Fitting a nanobody to a Mesonia dehydratase

How does a binder grip a surface that mixes charge, oily side chains and bare backbone? That is the problem posed by this site on 4a-hydroxytetrahydrobiopterin dehydratase from Mesonia, where glutamates and phenylalanines lie among strands, loops and the ends of helices. Polar groups that give up their water need new partners, while nonpolar ones need a close fit.

The target, which may be one domain of the enzyme: MSKLSETEINKRLEKLEGWQFEQNSIQTKFEFENFKETFSIMTRIAFEAEAQQHHPEWTNVFNTLSISLSTHDAGGVTEKDFKMAETIEKLIQTS

The starting nanobody: QVQLQESGGGLVQAGDSLRLSCAASGRTYILYTVGWFRQAPGKEREFVAGINWRLDNTHYADFVKGRFTISRDNVKNTVYLQMNSLKPEDTAVYYCAAAKKSSNFELEEKYDYWGQGTQVTVSS

Predicted structure:
């Protein structure tokens, strides 16, 4: 598994709206309707993270969820990070 | 479901400024893009400005660059269109629209939710 270059990351982000490359990670922030919906979405993401064996760094404050994805062993952003981001977006759209 | 409500339209004189508001409610977390379109009498609806809902990246139609600014209030789930140096040619019904998918700000068919419009009239 290899670290993606910033050029490749930016190219991939053109097709992943709502995410940006910052601090050697890809990041997004969601604002949900209330805490119950936020926690429900987090629970679904957690199950997928466990299935992929790739866990996000995230922060929840009330109805907001900030998510940061990177691959520690690779020292940066990899295909695993983009796969997880795509999974998260699919969950959001189907919730 | 997402609902959009425009406000702030009215009658002004050429050279004046006006700020339009678009309040979004409902499941707003599914949105990727909010845009402003306008339609003058007898003309096709055209893109004015757009903003990425989560990242605040902006895009403007060539004809309004430098005069209009789009912005977002994170707390109020509201998008603004600040219109400065208004001209009679800016007279139109202004529509707020939102998309739950898409990276292309200008394509009208990509927008899933539309407000009812607010009239802006600029007299000489």
């Amino acid at each position: 598994m290899s670290k993606l270059s910033e050029t490749e990351i930016n190219k991939r982000l053109e097709k992943l709206e709502g995410w940006q490359f910052e601090q050697n990670s890809i990041q997004t922030k969601f604002e949900f309707e209330n805490f119950k919906e936020t926690f429900s979405i987090m629970t679904r993401i957690a199950f997928e993270a466990e299935a992929q064996q790739h866990h996000p760094e995230w922060t929840n404050v009330f109805n907001t969820l900030s998510i940061s994805l990177s691959t520690h062993d690779a020292g940066g952003v990899t295909e695993k990070d983009f796969k997880m981001a795509e999974t998260i977006e699919k969950l959001i759209q189907t919730s | 479901q997402v609902q959009l409500q425009e406000s702030g339209g009215g009658l002004v004189q050429a050279g004046d400024s006006l700020r339009l508001s678009c309040a979004a409610s409902g499941r707003t977390y599914i949105l990727y893009t909010v845009g402003w379109f306008r339609q003058a009498p007898g003309k096709e609806r055209e893109f004015v400005a757009g903003i990425n809902w989560r990242l605040d990246n902006t895009h403007y139609a060539d004809f309004v660059k430098g005069r209009f600014t789009i912005s977002r209030d994170n707390v109020k789930n509201t998008v603004y269109l600040q219109m400065n140096s208004l001209k009679p040619e800016d007279t139109a019904v202004y529509y707020c629209a939102a998309a739950k998918k898409s990276s292309n700000f200008e394509l009208e068919e990509k927008y899933d939710y539309w407000g009812q419009g607010t009239q802006v009239t600029v007299s000489s």

No experiment stands behind the structures and outcomes described here; all are predictions from a model. Residues are numbered sequentially along each chain, without an antibody numbering scheme. Every swap is made in the binder, in one of its three binding loops, CDR1 to CDR3. Each step is built on and compared with the reference, meaning the best design so far.

1. What happens when the starting design takes Leu55→Val + Lys100→Ile + Ser102→Arg? It is predicted to bind worse. In the reference, CDR2's Leu55 rests on the target strand at Gly18, Trp19 and Gln20. In CDR3, the backbone of Lys100 hydrogen-bonds to target Gln93, and Ser102 grazes target Glu17. Valine may be too short to cover the strand, but the model cannot place this variant reliably, and any of the swaps could be responsible.

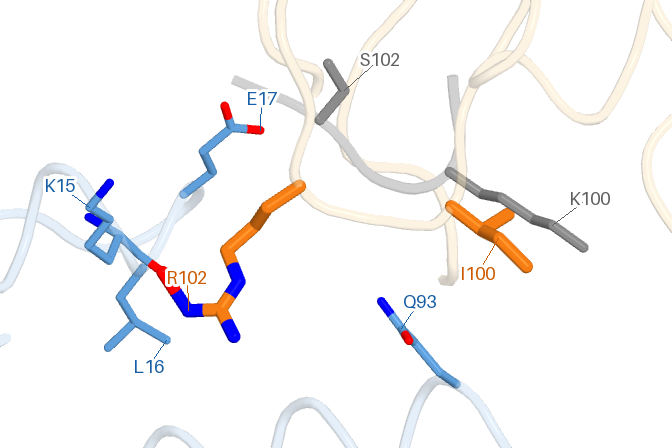
Ser102→Arg and Lys100→Ile near target Lys15, Leu16, Glu17 and Gln93, with old side chains in gray, new ones in orange and target residues in blue. These views use one predicted model apiece and draw its polar contacts as dashes; the text counts only contacts that most of the models share.

2. How does Tyr32→Lys + Leu55→Thr + Asn104→Arg fare? The modelled interface deteriorates. Binder Tyr32, in CDR1, lies against target Glu17 and hydrogen-bonds to target Glu89, while binder Asn104 has no lasting contact. Lysine looks a natural partner for two glutamates, yet no dependable binding arrangement emerges. Losing the leucine's nonpolar surface may contribute, though the three effects cannot be separated.

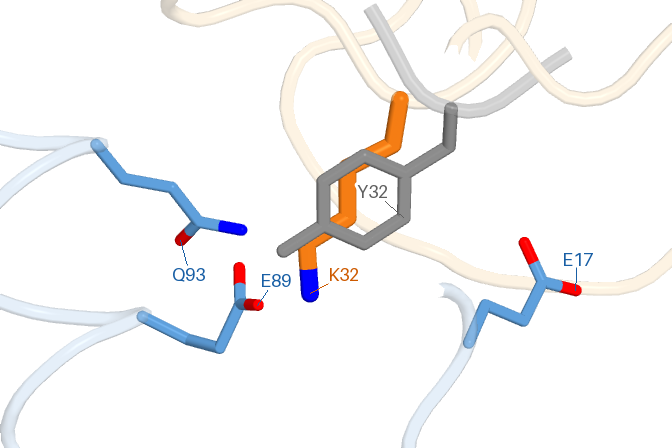
Tyr32→Lys beside target Glu17, Glu89 and Gln93.

3. Where does Arg27→Ile + Asn52→Leu + Ser102→Asn lead? Predicted affinity falls. Binder Arg27, in CDR1, donates a hydrogen bond to the backbone of target Ser95, which an isoleucine side chain cannot do. Binder Asn52, in CDR2, only brushes target Glu17 and Gly18, and binder Ser102 is similarly loose. The missing donor is one possible cause, but the variant's position is too uncertain to tell.

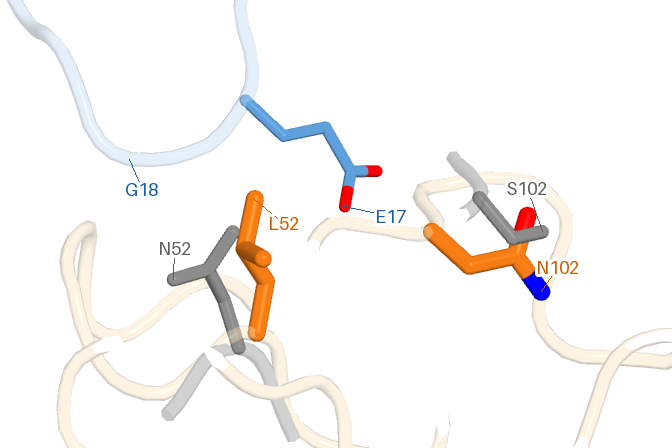
Ser102→Asn and Asn52→Leu near target Glu17 and Gly18, with the variant laid onto the earlier design's pose.

4. What does Tyr29→Met do on its own? The variant is less likely to bind, by the model. The tyrosine, in CDR1, presses on target Phe32 and hydrogen-bonds to target Glu37. Methionine offers neither a flat ring nor a hydroxyl, and the binder no longer settles into a clear position. Either feature could be what is missed.

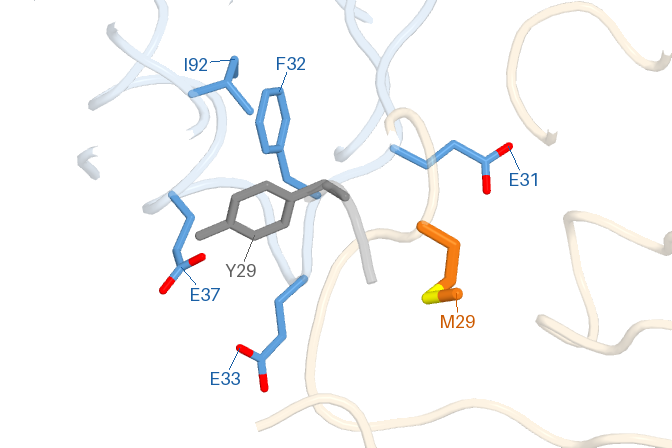
Tyr29→Met near target Phe32, Glu33 and Glu37, superimposed on the earlier design's pose.

5. What comes of Tyr29→Trp + Tyr32→Ile? The modelled interface improves greatly, and this design becomes the reference. Binder Trp29 lies across target Phe32 and Glu33, giving up the tyrosine's bond to target Glu37. Binder Ile32 only skims target Gly18 and Glu89, without the old hydrogen bond to the latter. Meanwhile, binder Asn52 gains a bond to the backbone of target Glu17. The broader ring may cover the phenylalanine better, and the smaller residue at 32 may let CDR2 approach, but the credit belongs to the pair.

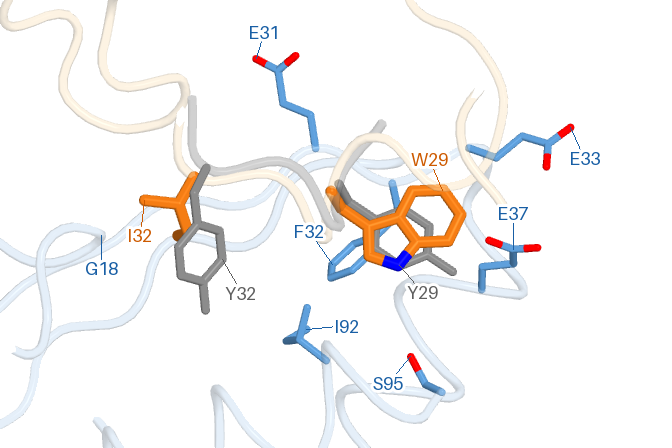
Tyr29→Trp and Tyr32→Ile with target Gly18, Phe32, Glu33 and Glu37.

6. What is the effect of Arg54→Gly? Predicted affinity falls sharply. This CDR2 arginine does three jobs: it lies along target Gly18 and Phe30, hydrogen-bonds to target Thr28 and forms a salt bridge with target Glu89. Glycine removes the whole side chain and makes the loop more flexible, and the model finds no convincing complex. Since nothing else changes, the arginine appears to be an anchor.

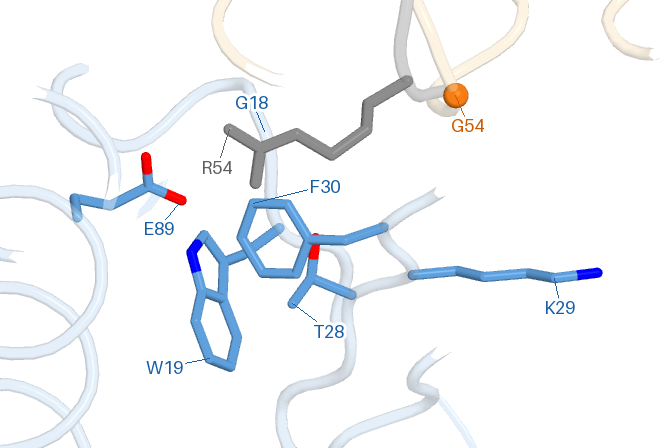
Arg54→Gly near target Gly18, Thr28, Phe30 and Glu89, shown on the earlier design's pose.

7. How does Trp29→Tyr + Ser102→Trp compare? It is inferior by the score. Binder Tyr29 touches target Phe32 and Ile92 and regains its hydrogen bond to target Glu37, but leaves target Glu33. Binder Trp102 leans on target Glu17, which the serine hardly reached. These respectable contacts do not explain the decline. Tryptophan may suit position 29 better, or be an awkward fit at 102.

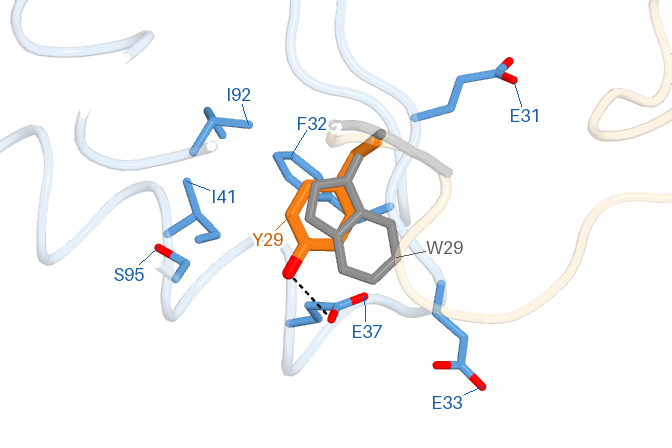
Trp29→Tyr among target Phe32, Glu33, Glu37 and Ile92.

8. What follows from Arg54→Gln + Ser102→Arg + Ser103→Pro? The design is predicted to bind much worse, and its placement is unresolved. Glutamine can hydrogen-bond, but it is shorter than arginine and has no charge for target Glu89. Both CDR3 serines make only glancing contact with target Glu17, although proline could also reshape their loop. Given step 6, losing the arginine is a plausible cause.

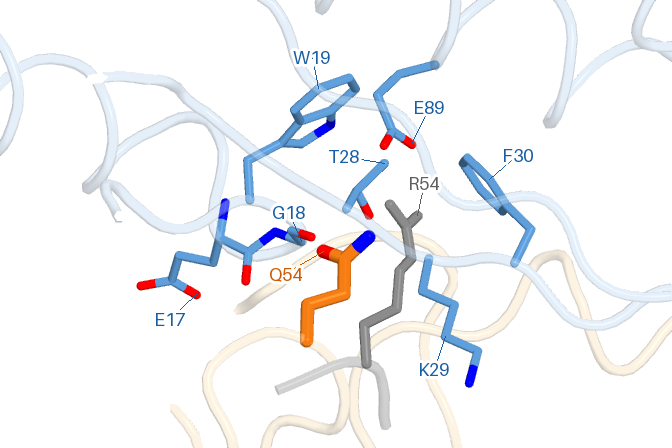
Arg54→Gln near target Thr28, Phe30 and Glu89, overlaid on the earlier design's pose.

9. How does the model respond to Ile30→Leu + Arg54→Phe? The interface deteriorates badly, leaving no trustworthy pose. Binder Ile30, in CDR1, sits against target Ile92 and Gln93 and bonds to the latter through its own backbone, something leucine could in principle preserve. Phenylalanine at 54 might lie against target Phe30, but it cannot replace the polar links to target Thr28 and Glu89, making it the likelier culprit.

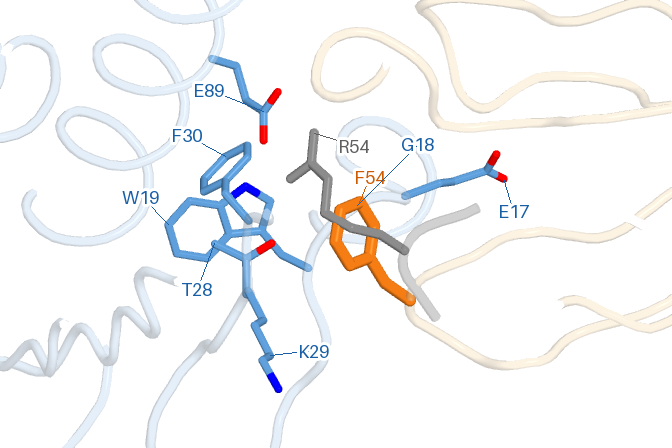
Arg54→Phe near target Gly18, Thr28, Phe30 and Glu89, placed on the earlier design's pose.

10. What difference does Phe105→Leu make? Predicted affinity is essentially unchanged. Neither side chain at this CDR3 position keeps in contact with the target, so there is probably little to gain or lose at the interface. The reference retains its phenylalanine.

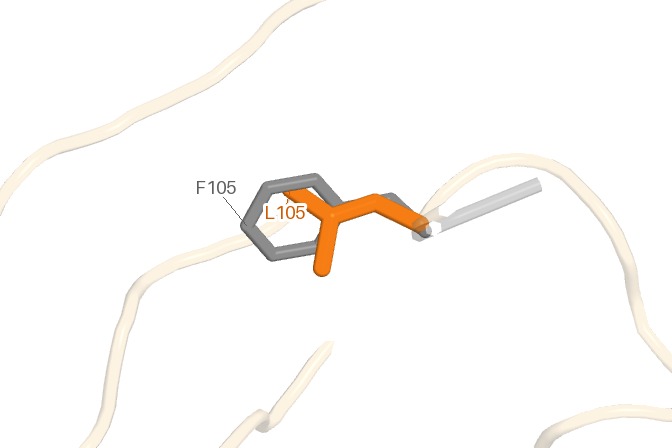
Phe105→Leu, with no target residue close enough to be drawn.

11. What about Arg54→Trp + Lys100→Arg? The variant is far less likely to bind, by the model, which cannot settle on a position for it. Binder Lys100 now only grazes target Gln93, and arginine preserves its charge. The change at 54 is more drastic: tryptophan has a flat face and a hydrogen-bond donor, but it is bulky and neutral, so it probably cannot reproduce the pairing with target Glu89.

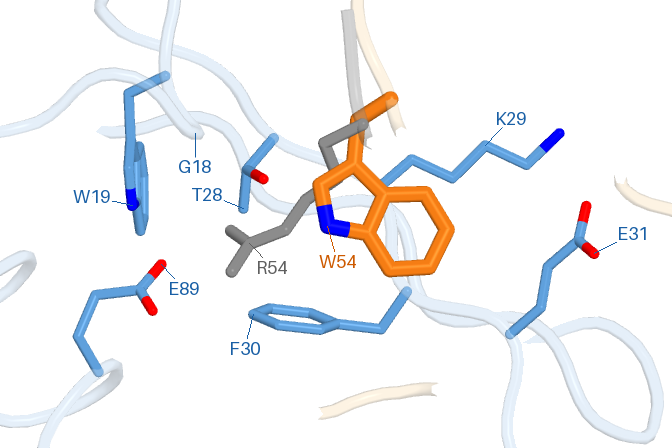
Arg54→Trp near target Thr28, Phe30 and Glu89, set onto the earlier design's pose.

12. How does Ile30→Glu + Arg54→Lys + Leu55→Val turn out? It is markedly inferior by the score, with no well-defined complex. Lysine keeps the charge at 54 but lacks arginine's flat, multi-donor tip, which may be needed to reach target Thr28 and Glu89 together. That remains a guess, because the variant also brings a negative charge toward target Ile92 and Gln93 and shortens the side chain covering target Gly18 to Gln20.

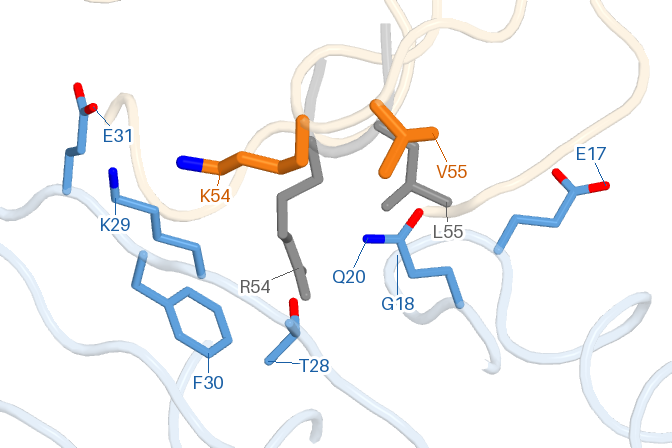
Arg54→Lys and Leu55→Val near target Gly18, Gln20, Thr28 and Phe30, mapped onto the earlier design's pose.

13. What results from Ile32→Trp + Ser102→Thr + Ser103→Leu? Predicted affinity drops steeply. All three original residues touch the target lightly, Ile32 at target Gly18 and Glu89 and the serines at target Glu17. All three replacements are larger, and the model cannot seat the binder with any certainty. Crowding is a reasonable inference, since a light contact need not mean there is room to spare.

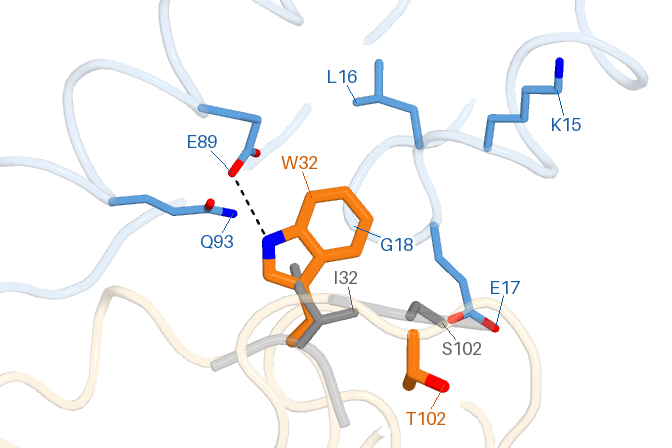
Ile32→Trp and Ser102→Thr near target Leu16, Glu17, Gly18 and Glu89.

14. What does Ile32→Arg + Asn52→Gln bring? The modelled interface deteriorates greatly. Binder Arg32 forms a salt bridge with target Glu89, and binder Arg54 gains a bond to the backbone of target Glu17. However, binder Gln52 merely rests against that glutamate, losing the asparagine's backbone bond, and binder Leu55 comes away from target Trp19. The longer side chains may displace CDR2, at a cost the new salt bridge does not repay.

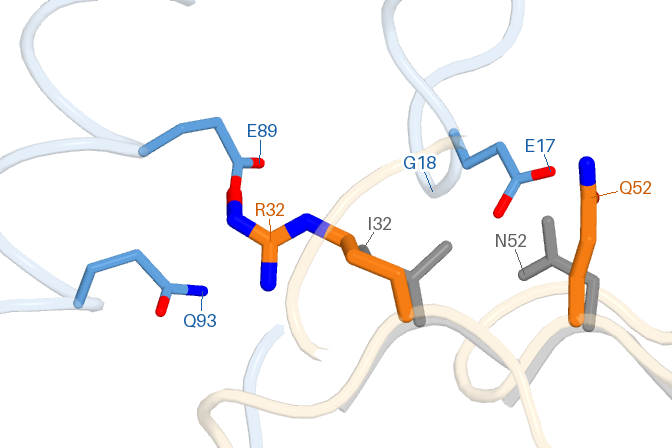
Ile32→Arg and Asn52→Gln with target Glu17, Gly18 and Glu89.

15. How does Ile30→Gln perform alone? It is predicted to bind better and becomes the reference. The glutamine keeps the isoleucine's contact and main-chain hydrogen bond with target Gln93, while its side chain adds bonds to the backbone of target Ile92, Gln93 and Ser95. The target's last helix ends here, and helix ends leave carbonyl groups without their usual partners. An amide can supply those partners, which probably explains the gain.

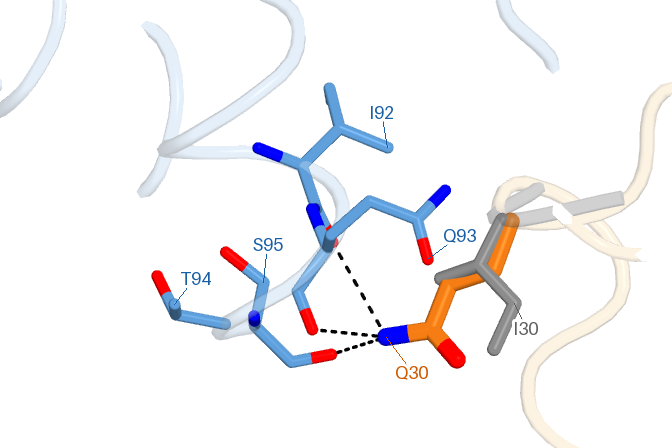
Ile30→Gln beside target Ile92, Gln93, Thr94 and Ser95.

16. What happens with Ile32→Val + Thr33→Val + Asn52→Ser? Predicted affinity rises, and all three swaps pass into the reference. Both CDR1 valines nestle against target Glu17, where the isoleucine made slight contact and the threonine none that lasted. Binder Ser52 touches and hydrogen-bonds to that glutamate, replacing the asparagine's bond to its backbone. Binder Asn57 now bonds to it too, and binder Ser102 reaches the backbone of target Lys15, although binder Gln30 loses its own main-chain bond to target Gln93. Together, the compact side chains seem to let the loops close around the glutamate.

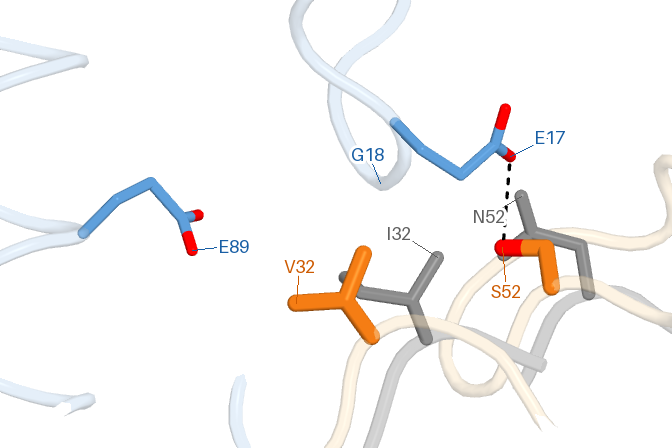
Asn52→Ser and Ile32→Val around target Glu17, Gly18 and Glu89.

17. Where does Lys101→His + Ser102→Arg leave the design? It is much less likely to bind, by the model. In CDR3, His101 keeps the lysine's contact with target Gln93 and adds a hydrogen bond. But Ser102 bonds to the backbone of target Lys15 and Glu17 in the reference, whereas Arg102 only lies against target Lys15 and Leu16. Binder Gln30 also loses its bond to target Ile92, and binder Asn57 no longer presses on target Glu17. The arginine may be too large to replace a closely tucked hydroxyl, though histidine could share the blame.

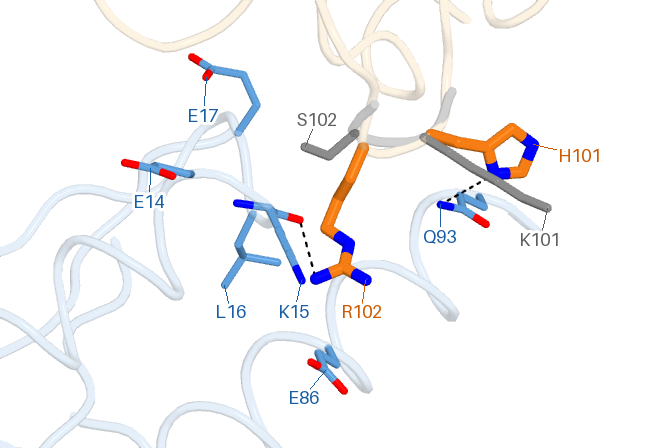
Ser102→Arg and Lys101→His near target Lys15, Leu16, Glu17 and Gln93.

18. What is the outcome of Gln30→Asn + Lys101→Arg? The design is predicted to bind far worse. Binder Arg101 rests on target Gln93 just as the lysine does. Asn30, however, only skirts target Ile92, Gln93 and Ser95, losing the glutamine's bonds to their backbone. The likeliest explanation is reach, since asparagine carries the same amide on a side chain one carbon shorter.

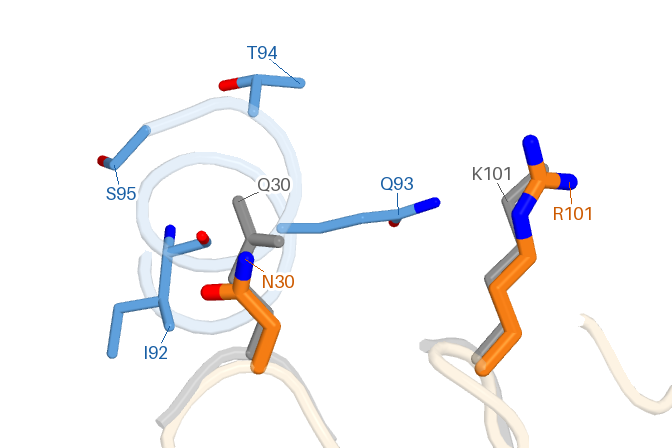
Gln30→Asn and Lys101→Arg beside target Ile92, Gln93, Thr94 and Ser95.

The best design overall is the reference from step 16, carrying Tyr29→Trp + Ile30→Gln + Tyr32→Val + Thr33→Val + Asn52→Ser. It is predicted to bind far better than the start, and the model is confident of its interface.

The final nanobody: QVQLQESGGGLVQAGDSLRLSCAASGRTWQLVVVGWFRQAPGKEREFVAGISWRLDNTHYADFVKGRFTISRDNVKNTVYLQMNSLKPEDTAVYYCAAAKKSSNFELEEKYDYWGQGTQVTVSS

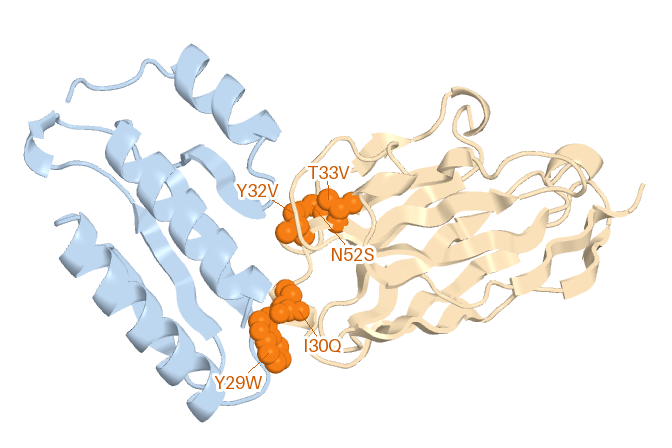
The whole final complex, with the target in pale blue, the binder in pale orange and the side chains that differ from the start as orange spheres.

So what does this target want from a binder? The predictions favor arginine at binder position 54, lying on target Gly18 and Phe30 while linking target Thr28 and Glu89. They favor an aromatic ring at binder position 29 against target Phe32, with tryptophan in the best design, and an amide with glutamine's reach at binder position 30 for the backbone of target Ile92, Gln93 and Ser95. Around target Glu17, they favor a compact set of binder residues: valines at 32 and 33 for packing, and Ser52, Asn57 and Ser102 for hydrogen bonds. Binder Leu55 covers the target strand, binder Arg27 meets target Ser95, and binder Lys100 and Lys101 meet target Gln93, though none of these four is tested alone.

The same predictions argue against replacing binder Arg54, shortening binder Gln30 or Leu55, and putting bulky side chains near target Glu17, with the caveat that most of this evidence comes from combined swaps. Although the site is rich in glutamate, no variant that introduces a new positive charge comes out ahead, so the model appears to favor close fit and well-placed hydrogen bonds over extra charge.